Substitutions in an antibody Fv against a regulator of ribonuclease activity B domain-containing protein

Our target is a regulator of ribonuclease activity B domain-containing protein, modelled with this sequence: MQRNPDLYPNDDNGDTLWHIAQQGVDLSKPREIAFSVVFPTKESALEFSVTLLRFEQKVRCCHYAENTAFPMDVTVYPTMVPSYKAISAFEEELATEAKPLGGLNDGWEFSVDTKDA

The starting heavy and light chains, each numbered sequentially rather than by an antibody scheme, are: VH: EVQLQESGPSLVKPSQTLSLTCSVTGDSLTFFAESWIRKFPGNKLEYMGYITFSDNTYYHPSLKSRISITRDTSKNQHYLQLSSVTTEDTATYYCANASLNYWGEGTLVTVSA VL: DIVLTQSPATLSVTPGDSVSLSCRASQSVSSRLHWYQQKSHESPRLLIKYASSRESGIPSRFSGSGSGTDFTLSINSVETEDFGMYFCQQDVDLPYTFGGGTKLEIK

Co-folded model of the target and the binder:
């Protein structure tokens, strides 16, 4: 299988999607994807969560005391076909909303079921 | 980069329906909501409402009986309809994203007999 | 509805002056108060989000402060490109509302 740079550009998202595709995962199916955004304060994390909830996003907010600089994690769970374009666009929208609150995108993941390979 | 552009007629007669289209271009599409805002003569801004990607809408209470916001994701467009217009609906109309950091260029709609 | 009252209505200044624009909310909006600039024949441009967070690409001479009901936009050393309208906006409660604006004009 040869890597198509239009589907798997040479960056972190392209590399991750290429690795997942090489495992035989069907990337044409819609999947719930967990996107993490981390915040330095509880107040900022809560403000970000309020914005997401107003626009009907599924969210979870957790505190991780071990991360002293960014202890608050807000995870959002949109359903999408996990293409490079869709994932990168959602990350950009999250970054736009998070940056004024001091938040930083912290990656994404979704569950892989071997029967879907 | 995301770009928004309003289109539609610039002149509408009283009692007719004002219909505007917002076209969104660029790969960074909004996933939360699309908004409409208008600016009256005299620099008063009014948030008219939004539509979410789940097709839920919010409308300003003063407009609720006359306003409809819809969308077509296959065309990357969303639409404003405002029925039974009067001269008081003369304004510059803007579309924008949920965070109001991306705005269209605006289109002036004049309601005149 | 939350009413945002901006003052003064007009500021006449010479380039190089430093100015402060006021926005007062009829009830607490906590930090959900945002500032926009609008020049003639242009769309509104986001300057400051959440009272004090400067948007990307906005010059450092712009700053915001305040929380609750009293908010200030400051411009240190006004440049000729800064003249125009300034609006505050709240998104704590629907309907979202804008202030009436402050016109910054050349003296």
């Amino acid at each position: 299988m040869q890597r198509n740079p239009d589907l798997y550009p040479n960056d972190d998202n392209g590399d991750t999607l290429w690795h997942i595709a090489q495992q035989g995962v069907d990337l044409s199916k819609p999947r719930e994807i967990a996107f993490s955004v981390v915040f330095p304060t509880k107040e900022s994390a809560l403000e970000f969560s309020v914005t997401l909830l107003r626009f009907e996003q599924k969210v979870r907010c957790c505190h991780y005391a071990e991360n002293t600089a960014f202890p608050m994690d807000v995870t959002v769970y949109p359903t999408m076909v996990p293409s490079y374009k869709a994932i990168s666009a959602f990350e950009e929208e999250l970054a736009t909303e998070a940056k004024p609150l001091g938040g930083l995108n912290d990656g994404w993941e979704f569950s892989v079921d071997t029967k879907d390979a | 980069e995301v770009q928004l552009q309003e289109s539609g007629p610039s002149l509408v007669k009283p009692s007719q329906t004002l219909s505007l289209t917002c076209s969104v271009t660029g790969d960074s599409l909004t996933f939360f909501a699309e908004s409409w805002i208008r600016k009256f003569p005299g620099n008063k801004l009014e948030y008219m409402g939004y539509i979410t990607f789940s097709d839920n809408t919010y409308y300003h209470p003063s407009l609720k009986s006359r306003i409809s916001i819809t969308r077509d994701t296959s065309k990357n467009q969303h639409y404003l309809q405002l029925s039974s217009v009067t001269t008081e609906d003369t304004a510059t109309y803007y579309c924008a994203n949920a965070s109001l950091n991306y705005w269209g260029e605006g289109t002036l709609v004049t309601v005149s007999a | 509805d939350i009413v945002l009252t901006q003052s003064p209505a007009t500021l006449s200044v010479t380039p190089g002056d430093s100015v402060s624009l006021s926005c007062r909310a009829s009830q607490s909006v906590s930090s959900r108060l945002h500032w926009y600039q609008q020049k003639s024949h242009e769309s509104p441009r986001l300057l400051i989000k959440y009272a004090s967070s400067r948007e990307s690409g906005i010059p450092s001479r712009f700053s915001g402060s305040g929380s609750g009901t009293d908010f200030t936009l400051s411009i240190n050393s006004v440049e000729t490109e800064d003249f125009g309208m300034y609006f505050c906006q709240q998104d704590v409660d629907l309907p979202y509302t804008f202030g009436g604006g402050t016109k910054l004009e050349i003296k």

Every structure and every effect on binding described here comes from computation, not from experiment.

We begin with heavy L29G + light Y96F. Heavy L29, in CDR-H1, only grazes target A89, and light Y96, in CDR-L3, brushes target R54 and F55. The pair is predicted to strengthen binding, so it becomes our reference, the design we build on and compare against. Light F96 now packs against target R54, heavy G29 just reaches target E93, and light R32 gains a hydrogen bond to the backbone of target E47. Shedding the hydroxyl may let the ring settle against the arginine, but either substitution could be responsible.

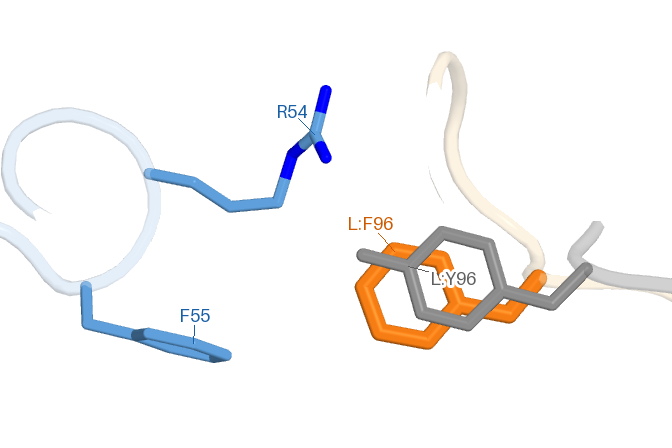
Light Y96F beside target R54 and F55, with the old side chain in gray, the new one in orange and the target in blue. Dashes in these pictures mark polar contacts in a single prediction; some don't hold up in repeat predictions, and the text doesn't count them.

Next is heavy A33P + light F96Y. Heavy A33, in CDR-H1, rests against target F55, and light F96 against target R54. This variant is expected to be a much weaker binder, and the model cannot place it reliably. Since the starting design docks with tyrosine at light 96, suspicion falls on the proline, which restricts the backbone and removes its amide hydrogen.

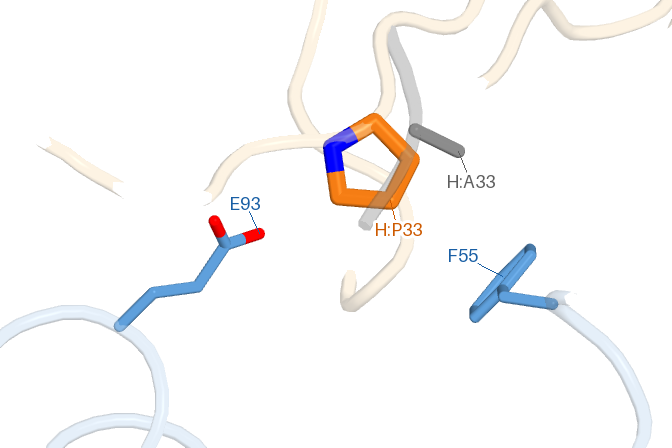
Heavy A33P with target F55 and E93, the variant overlaid on the reference pose.

Now take heavy F32T + light S53I. Heavy F32, in CDR-H1, nestles among target L52, F55, Q57, F90, E93, L94 and E97, with a backbone hydrogen bond to E93. Light S53, in CDR-L2, lies against target P100 and hydrogen-bonds to its backbone. The prediction is a severely destabilized complex, with no dependable binding geometry. Threonine is probably too small and polar for that largely hydrophobic pocket, and isoleucine lacks serine's hydroxyl, so both could contribute.

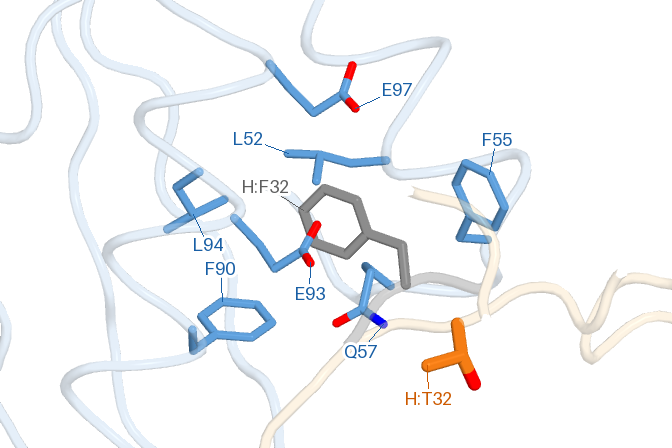
Heavy F32T among target L52, F55, Q57, F90, E93, L94 and E97.

Heavy A98P + heavy Y102M alters CDR-H3, where A98 sits against target F55 and Y102 skims target T96. Predicted binding weakens sharply, and no convincing docked structure emerges. Proline may distort this short loop, although we cannot separate that from losing the tyrosine.

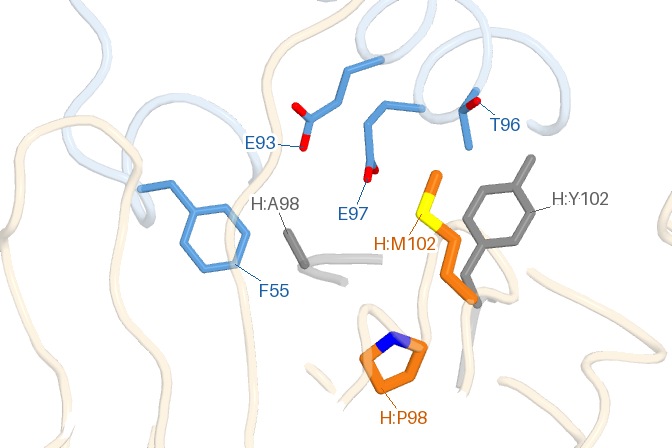
Heavy A98P + heavy Y102M overlaid on the reference pose, with target F55, E93, T96 and E97.

With heavy F32L + light V92Y we return to the pocket residue and also change a CDR-L3 position whose backbone hydrogen-bonds to target R54. Binding is predicted to stay about the same, so we keep the reference. Heavy L32 retains the phenylalanine's contacts except target L94, and light Y92 keeps the backbone bond. Apparently the pocket accepts an aliphatic side chain, while the bond at light 92 needs no particular one.

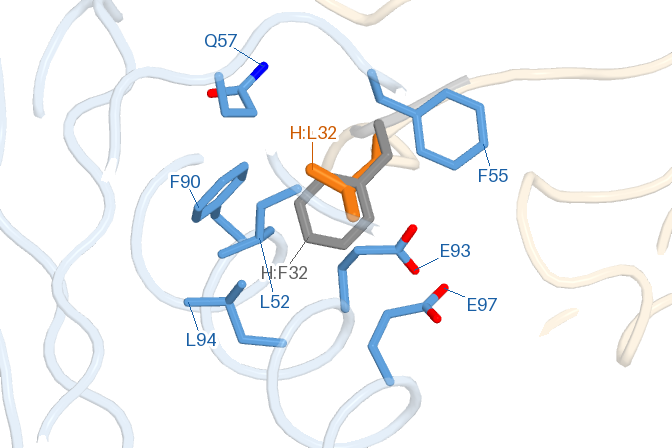
Heavy F32L among target L52, F55, Q57, F90, E93, L94 and E97.

Consider heavy A98Q + light F96I, replacing residues that lean on target F55 and R54, respectively. The substitutions are predicted to destabilize the complex. Heavy Q98 stays against F55 and adds hydrogen bonds to target E93 and E97. However, heavy F31 and F32 lose their backbone bonds to E93, and light I96 makes no lasting contact. The longer glutamine may compete with CDR-H1 for E93, a reminder that new hydrogen bonds can come at the cost of existing ones.

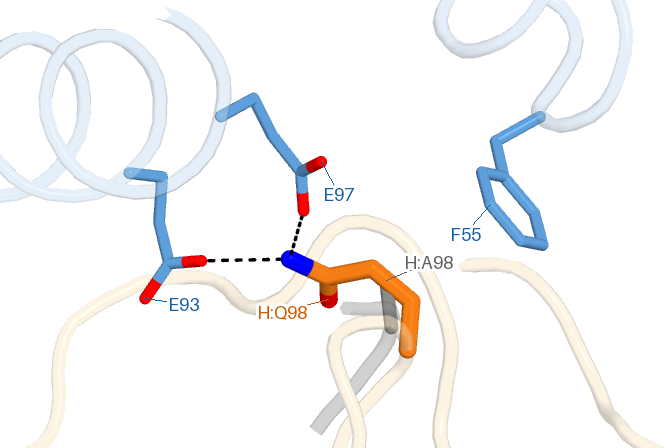
Heavy A98Q with target F55, E93 and E97.

In CDR-H2 we try heavy Y50P + heavy N56D. Y50 packs against target F55 and hydrogen-bonds to the backbone of target R54, while heavy N56 touches and hydrogen-bonds to target E56. We expect a far weaker binder, for which the model finds no trustworthy placement. Proline removes the ring and may disturb the strand, and aspartate would set a negative charge beside a glutamate. Either could be enough.

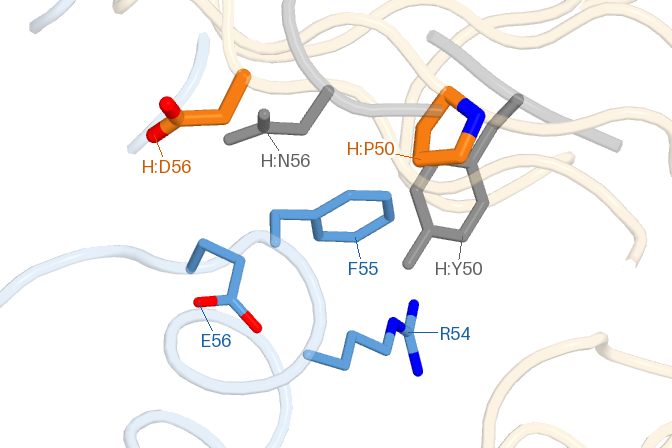
Heavy Y50P + heavy N56D with target R54, F55 and E56.

Light D91I + light F96L changes CDR-L3 around target R54, which hydrogen-bonds to the backbone of light D91 and packs with light F96. This is predicted to weaken binding greatly, leaving the docking uncertain. Removing both an acid and an aromatic ring plausibly makes the surroundings less welcoming to arginine.

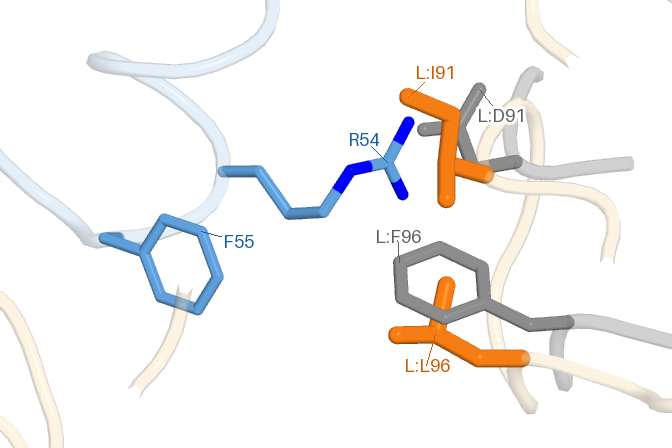
Light D91I + light F96L with target R54 and F55.

Then comes heavy F32R + light R32Y. Heavy F32 occupies the pocket. Light R32, in CDR-L1, forms a salt bridge and a hydrogen bond with target E47 and a hydrogen bond with target T51, though it lies near the like-charged target R54. The complex is predicted to be less stable, and the antibody docks differently. Heavy R32 merely brushes target E93, and light Y32 grazes target L104. Burying a charge in the pocket and giving up the salt bridge are both likely to be costly.

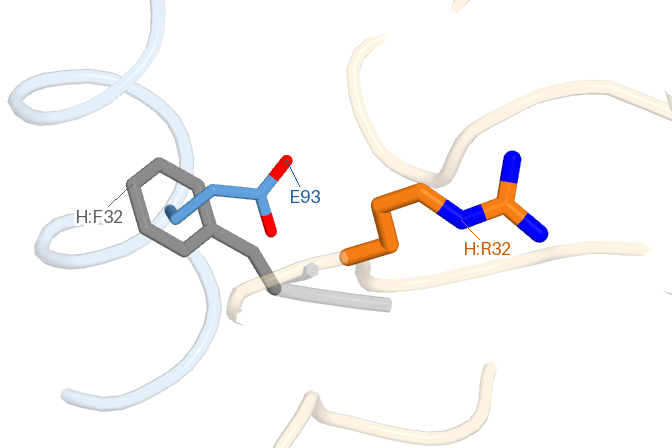
Heavy F32R near target E93, with the reference binder overlaid on the variant's pose.

Heavy F32Y + heavy F53Y adds a hydroxyl to the pocket ring and to a CDR-H2 ring that just reaches target T79. The result is expected to be a weaker binder. Heavy Y32 picks up target T51 but loses L94 and E97, and heavy Y53 only skims target Q57, P78 and T79. Light Y50 gains a hydrogen bond to target E97 and light F96 meets target F55, yet these do not compensate. Perhaps the pocket accommodates a hydroxyl poorly.

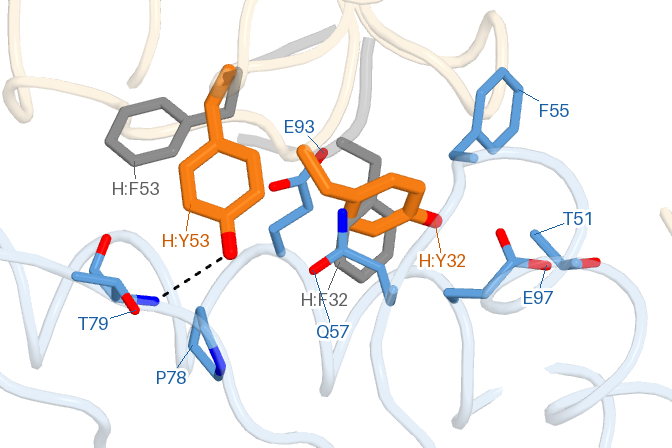
Heavy F32Y + heavy F53Y with target T51, F55, Q57, P78, T79, E93 and E97.

Heavy A33Y, on its own, enlarges the alanine that touches target F55. It is predicted to weaken binding. The tyrosine reaches target R54 as well as F55, heavy T52 meets target E56, and light Y50 hydrogen-bonds to target T51. But heavy Y50 loses its packing on F55, and heavy F32 its contact with target E97. The large ring probably crowds its neighbors.

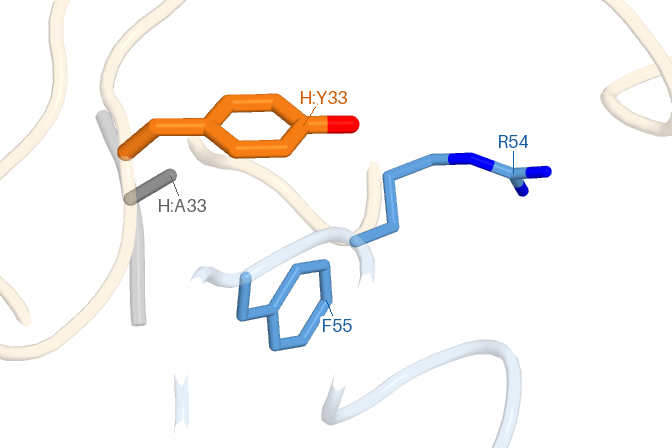
Heavy A33Y with target R54 and F55.

What about heavy T30V + light S31V? Heavy T30, in CDR-H1, grazes target E93, and light S31, in CDR-L1, has no persistent contact. Predicted binding is essentially unchanged, and the reference stays. Heavy V30 still only grazes E93, light V31 packs against target E47, and light Y50 gains a hydrogen bond to target T51. These peripheral side chains seem to contribute little.

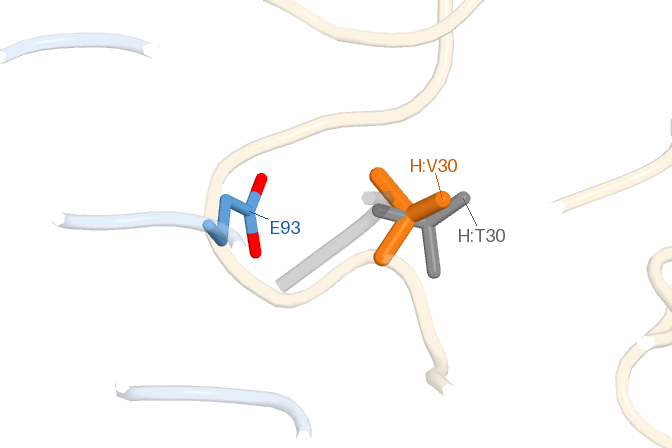
Heavy T30V near target E93.

Heavy A98G removes the methyl group that lies against target F55. This single substitution is predicted to stabilize the complex, and it becomes the new reference. Glycine hardly touches F55, but heavy Y102 now packs against target T96. Extra room or backbone freedom may let CDR-H3 settle, which would also fit the poorer predictions for variants with proline or glutamine here.

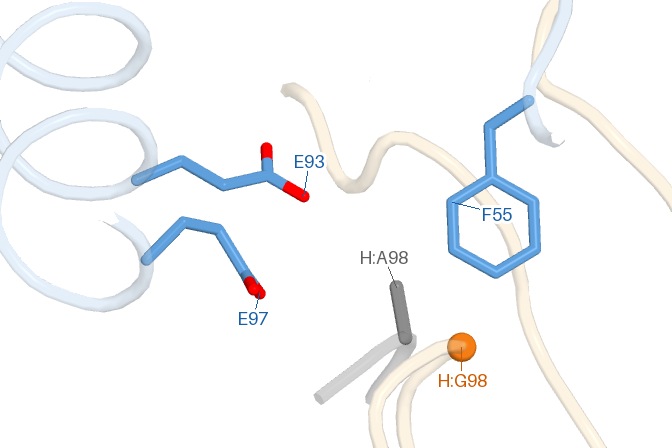
Heavy A98G with target F55, E93 and E97.

From there we try heavy F31M + heavy F32L. F31 lies against target E93, F32 fills the pocket, and each hydrogen-bonds to E93 through its backbone. We see no appreciable change in predicted binding, so neither substitution is kept. Heavy M31 keeps the packing but loses its hydrogen bond, and heavy L32 again gives up only target L94. Neither position appears to require a ring.

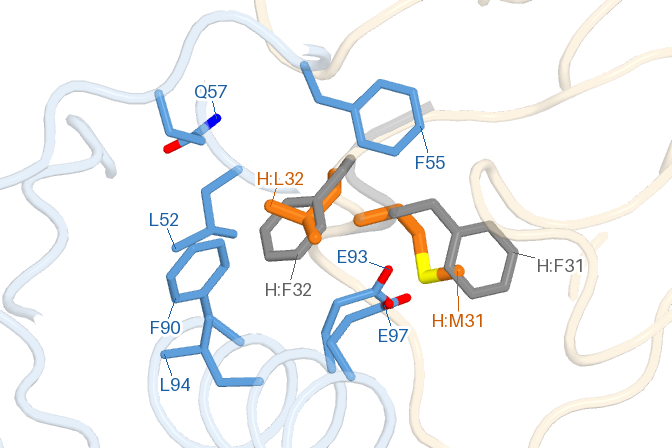
Heavy F31M + heavy F32L with target L52, F55, Q57, F90, E93, L94 and E97.

Heavy F32L + light D93S pairs the same pocket substitution with one in CDR-L3, where light D93 brushes target R54. This variant is expected to be a stronger binder and takes over as the reference. Heavy L32 holds target L52, F55, F90 and E93, including the backbone bond, while light S93 still only brushes R54. Heavy T30 now packs against target A89 and F90, and heavy F53 against target P78, though heavy F31 loses its bond to E93. CDR-H1 may have reseated. The earlier leucine variants were neutral, which hints at a role for light D93S, but it is never tested alone and its contacts offer no explanation.

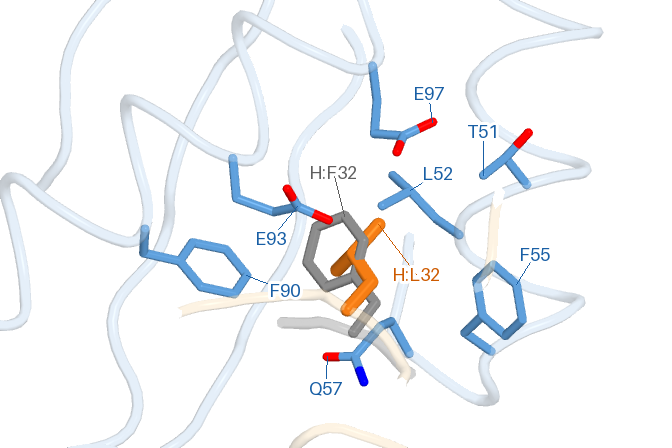
Heavy F32L among target T51, L52, F55, Q57, F90, E93 and E97.

That variant is the best overall, carrying heavy L29G + F32L + A98G and light D93S + Y96F. Its interface is modelled with confidence, and it is predicted to bind far more strongly than the starting design. Its sequences are: VH: EVQLQESGPSLVKPSQTLSLTCSVTGDSGTFLAESWIRKFPGNKLEYMGYITFSDNTYYHPSLKSRISITRDTSKNQHYLQLSSVTTEDTATYYCANGSLNYWGEGTLVTVSA VL: DIVLTQSPATLSVTPGDSVSLSCRASQSVSSRLHWYQQKSHESPRLLIKYASSRESGIPSRFSGSGSGTDFTLSINSVETEDFGMYFCQQDVSLPFTFGGGTKLEIK

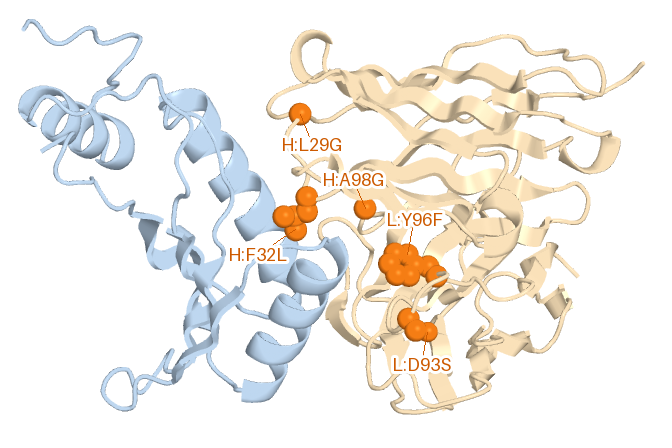
The final complex, with the target in pale blue, the binder in pale orange and side chains that differ from the start as orange spheres.

So what does this target want? The predictions favor a hydrophobic leucine or phenylalanine at heavy 32, in the pocket lined by target L52, F55 and F90, with its backbone bonded to target E93. Around target F55, they favor alanine at heavy 33, glycine at heavy 98 and tyrosine at heavy 50. Target R54 is best served by phenylalanine at light 96 and backbone hydrogen bonds from light D91 and V92.

The favored design also meets the target's glutamates with complementary partners: light R32 for E47, heavy N56 for E56, and heavy S99 and N101 for E97. Light K49, Y50 and S53 cover target P100.

The predictions argue against bulk at heavy 33. With less certainty, because these substitutions come in pairs, they also discourage polar or charged side chains at heavy 32, proline or glutamine at heavy 98, proline at heavy 33 or 50, an acid facing target E56, and aliphatic residues at light 96.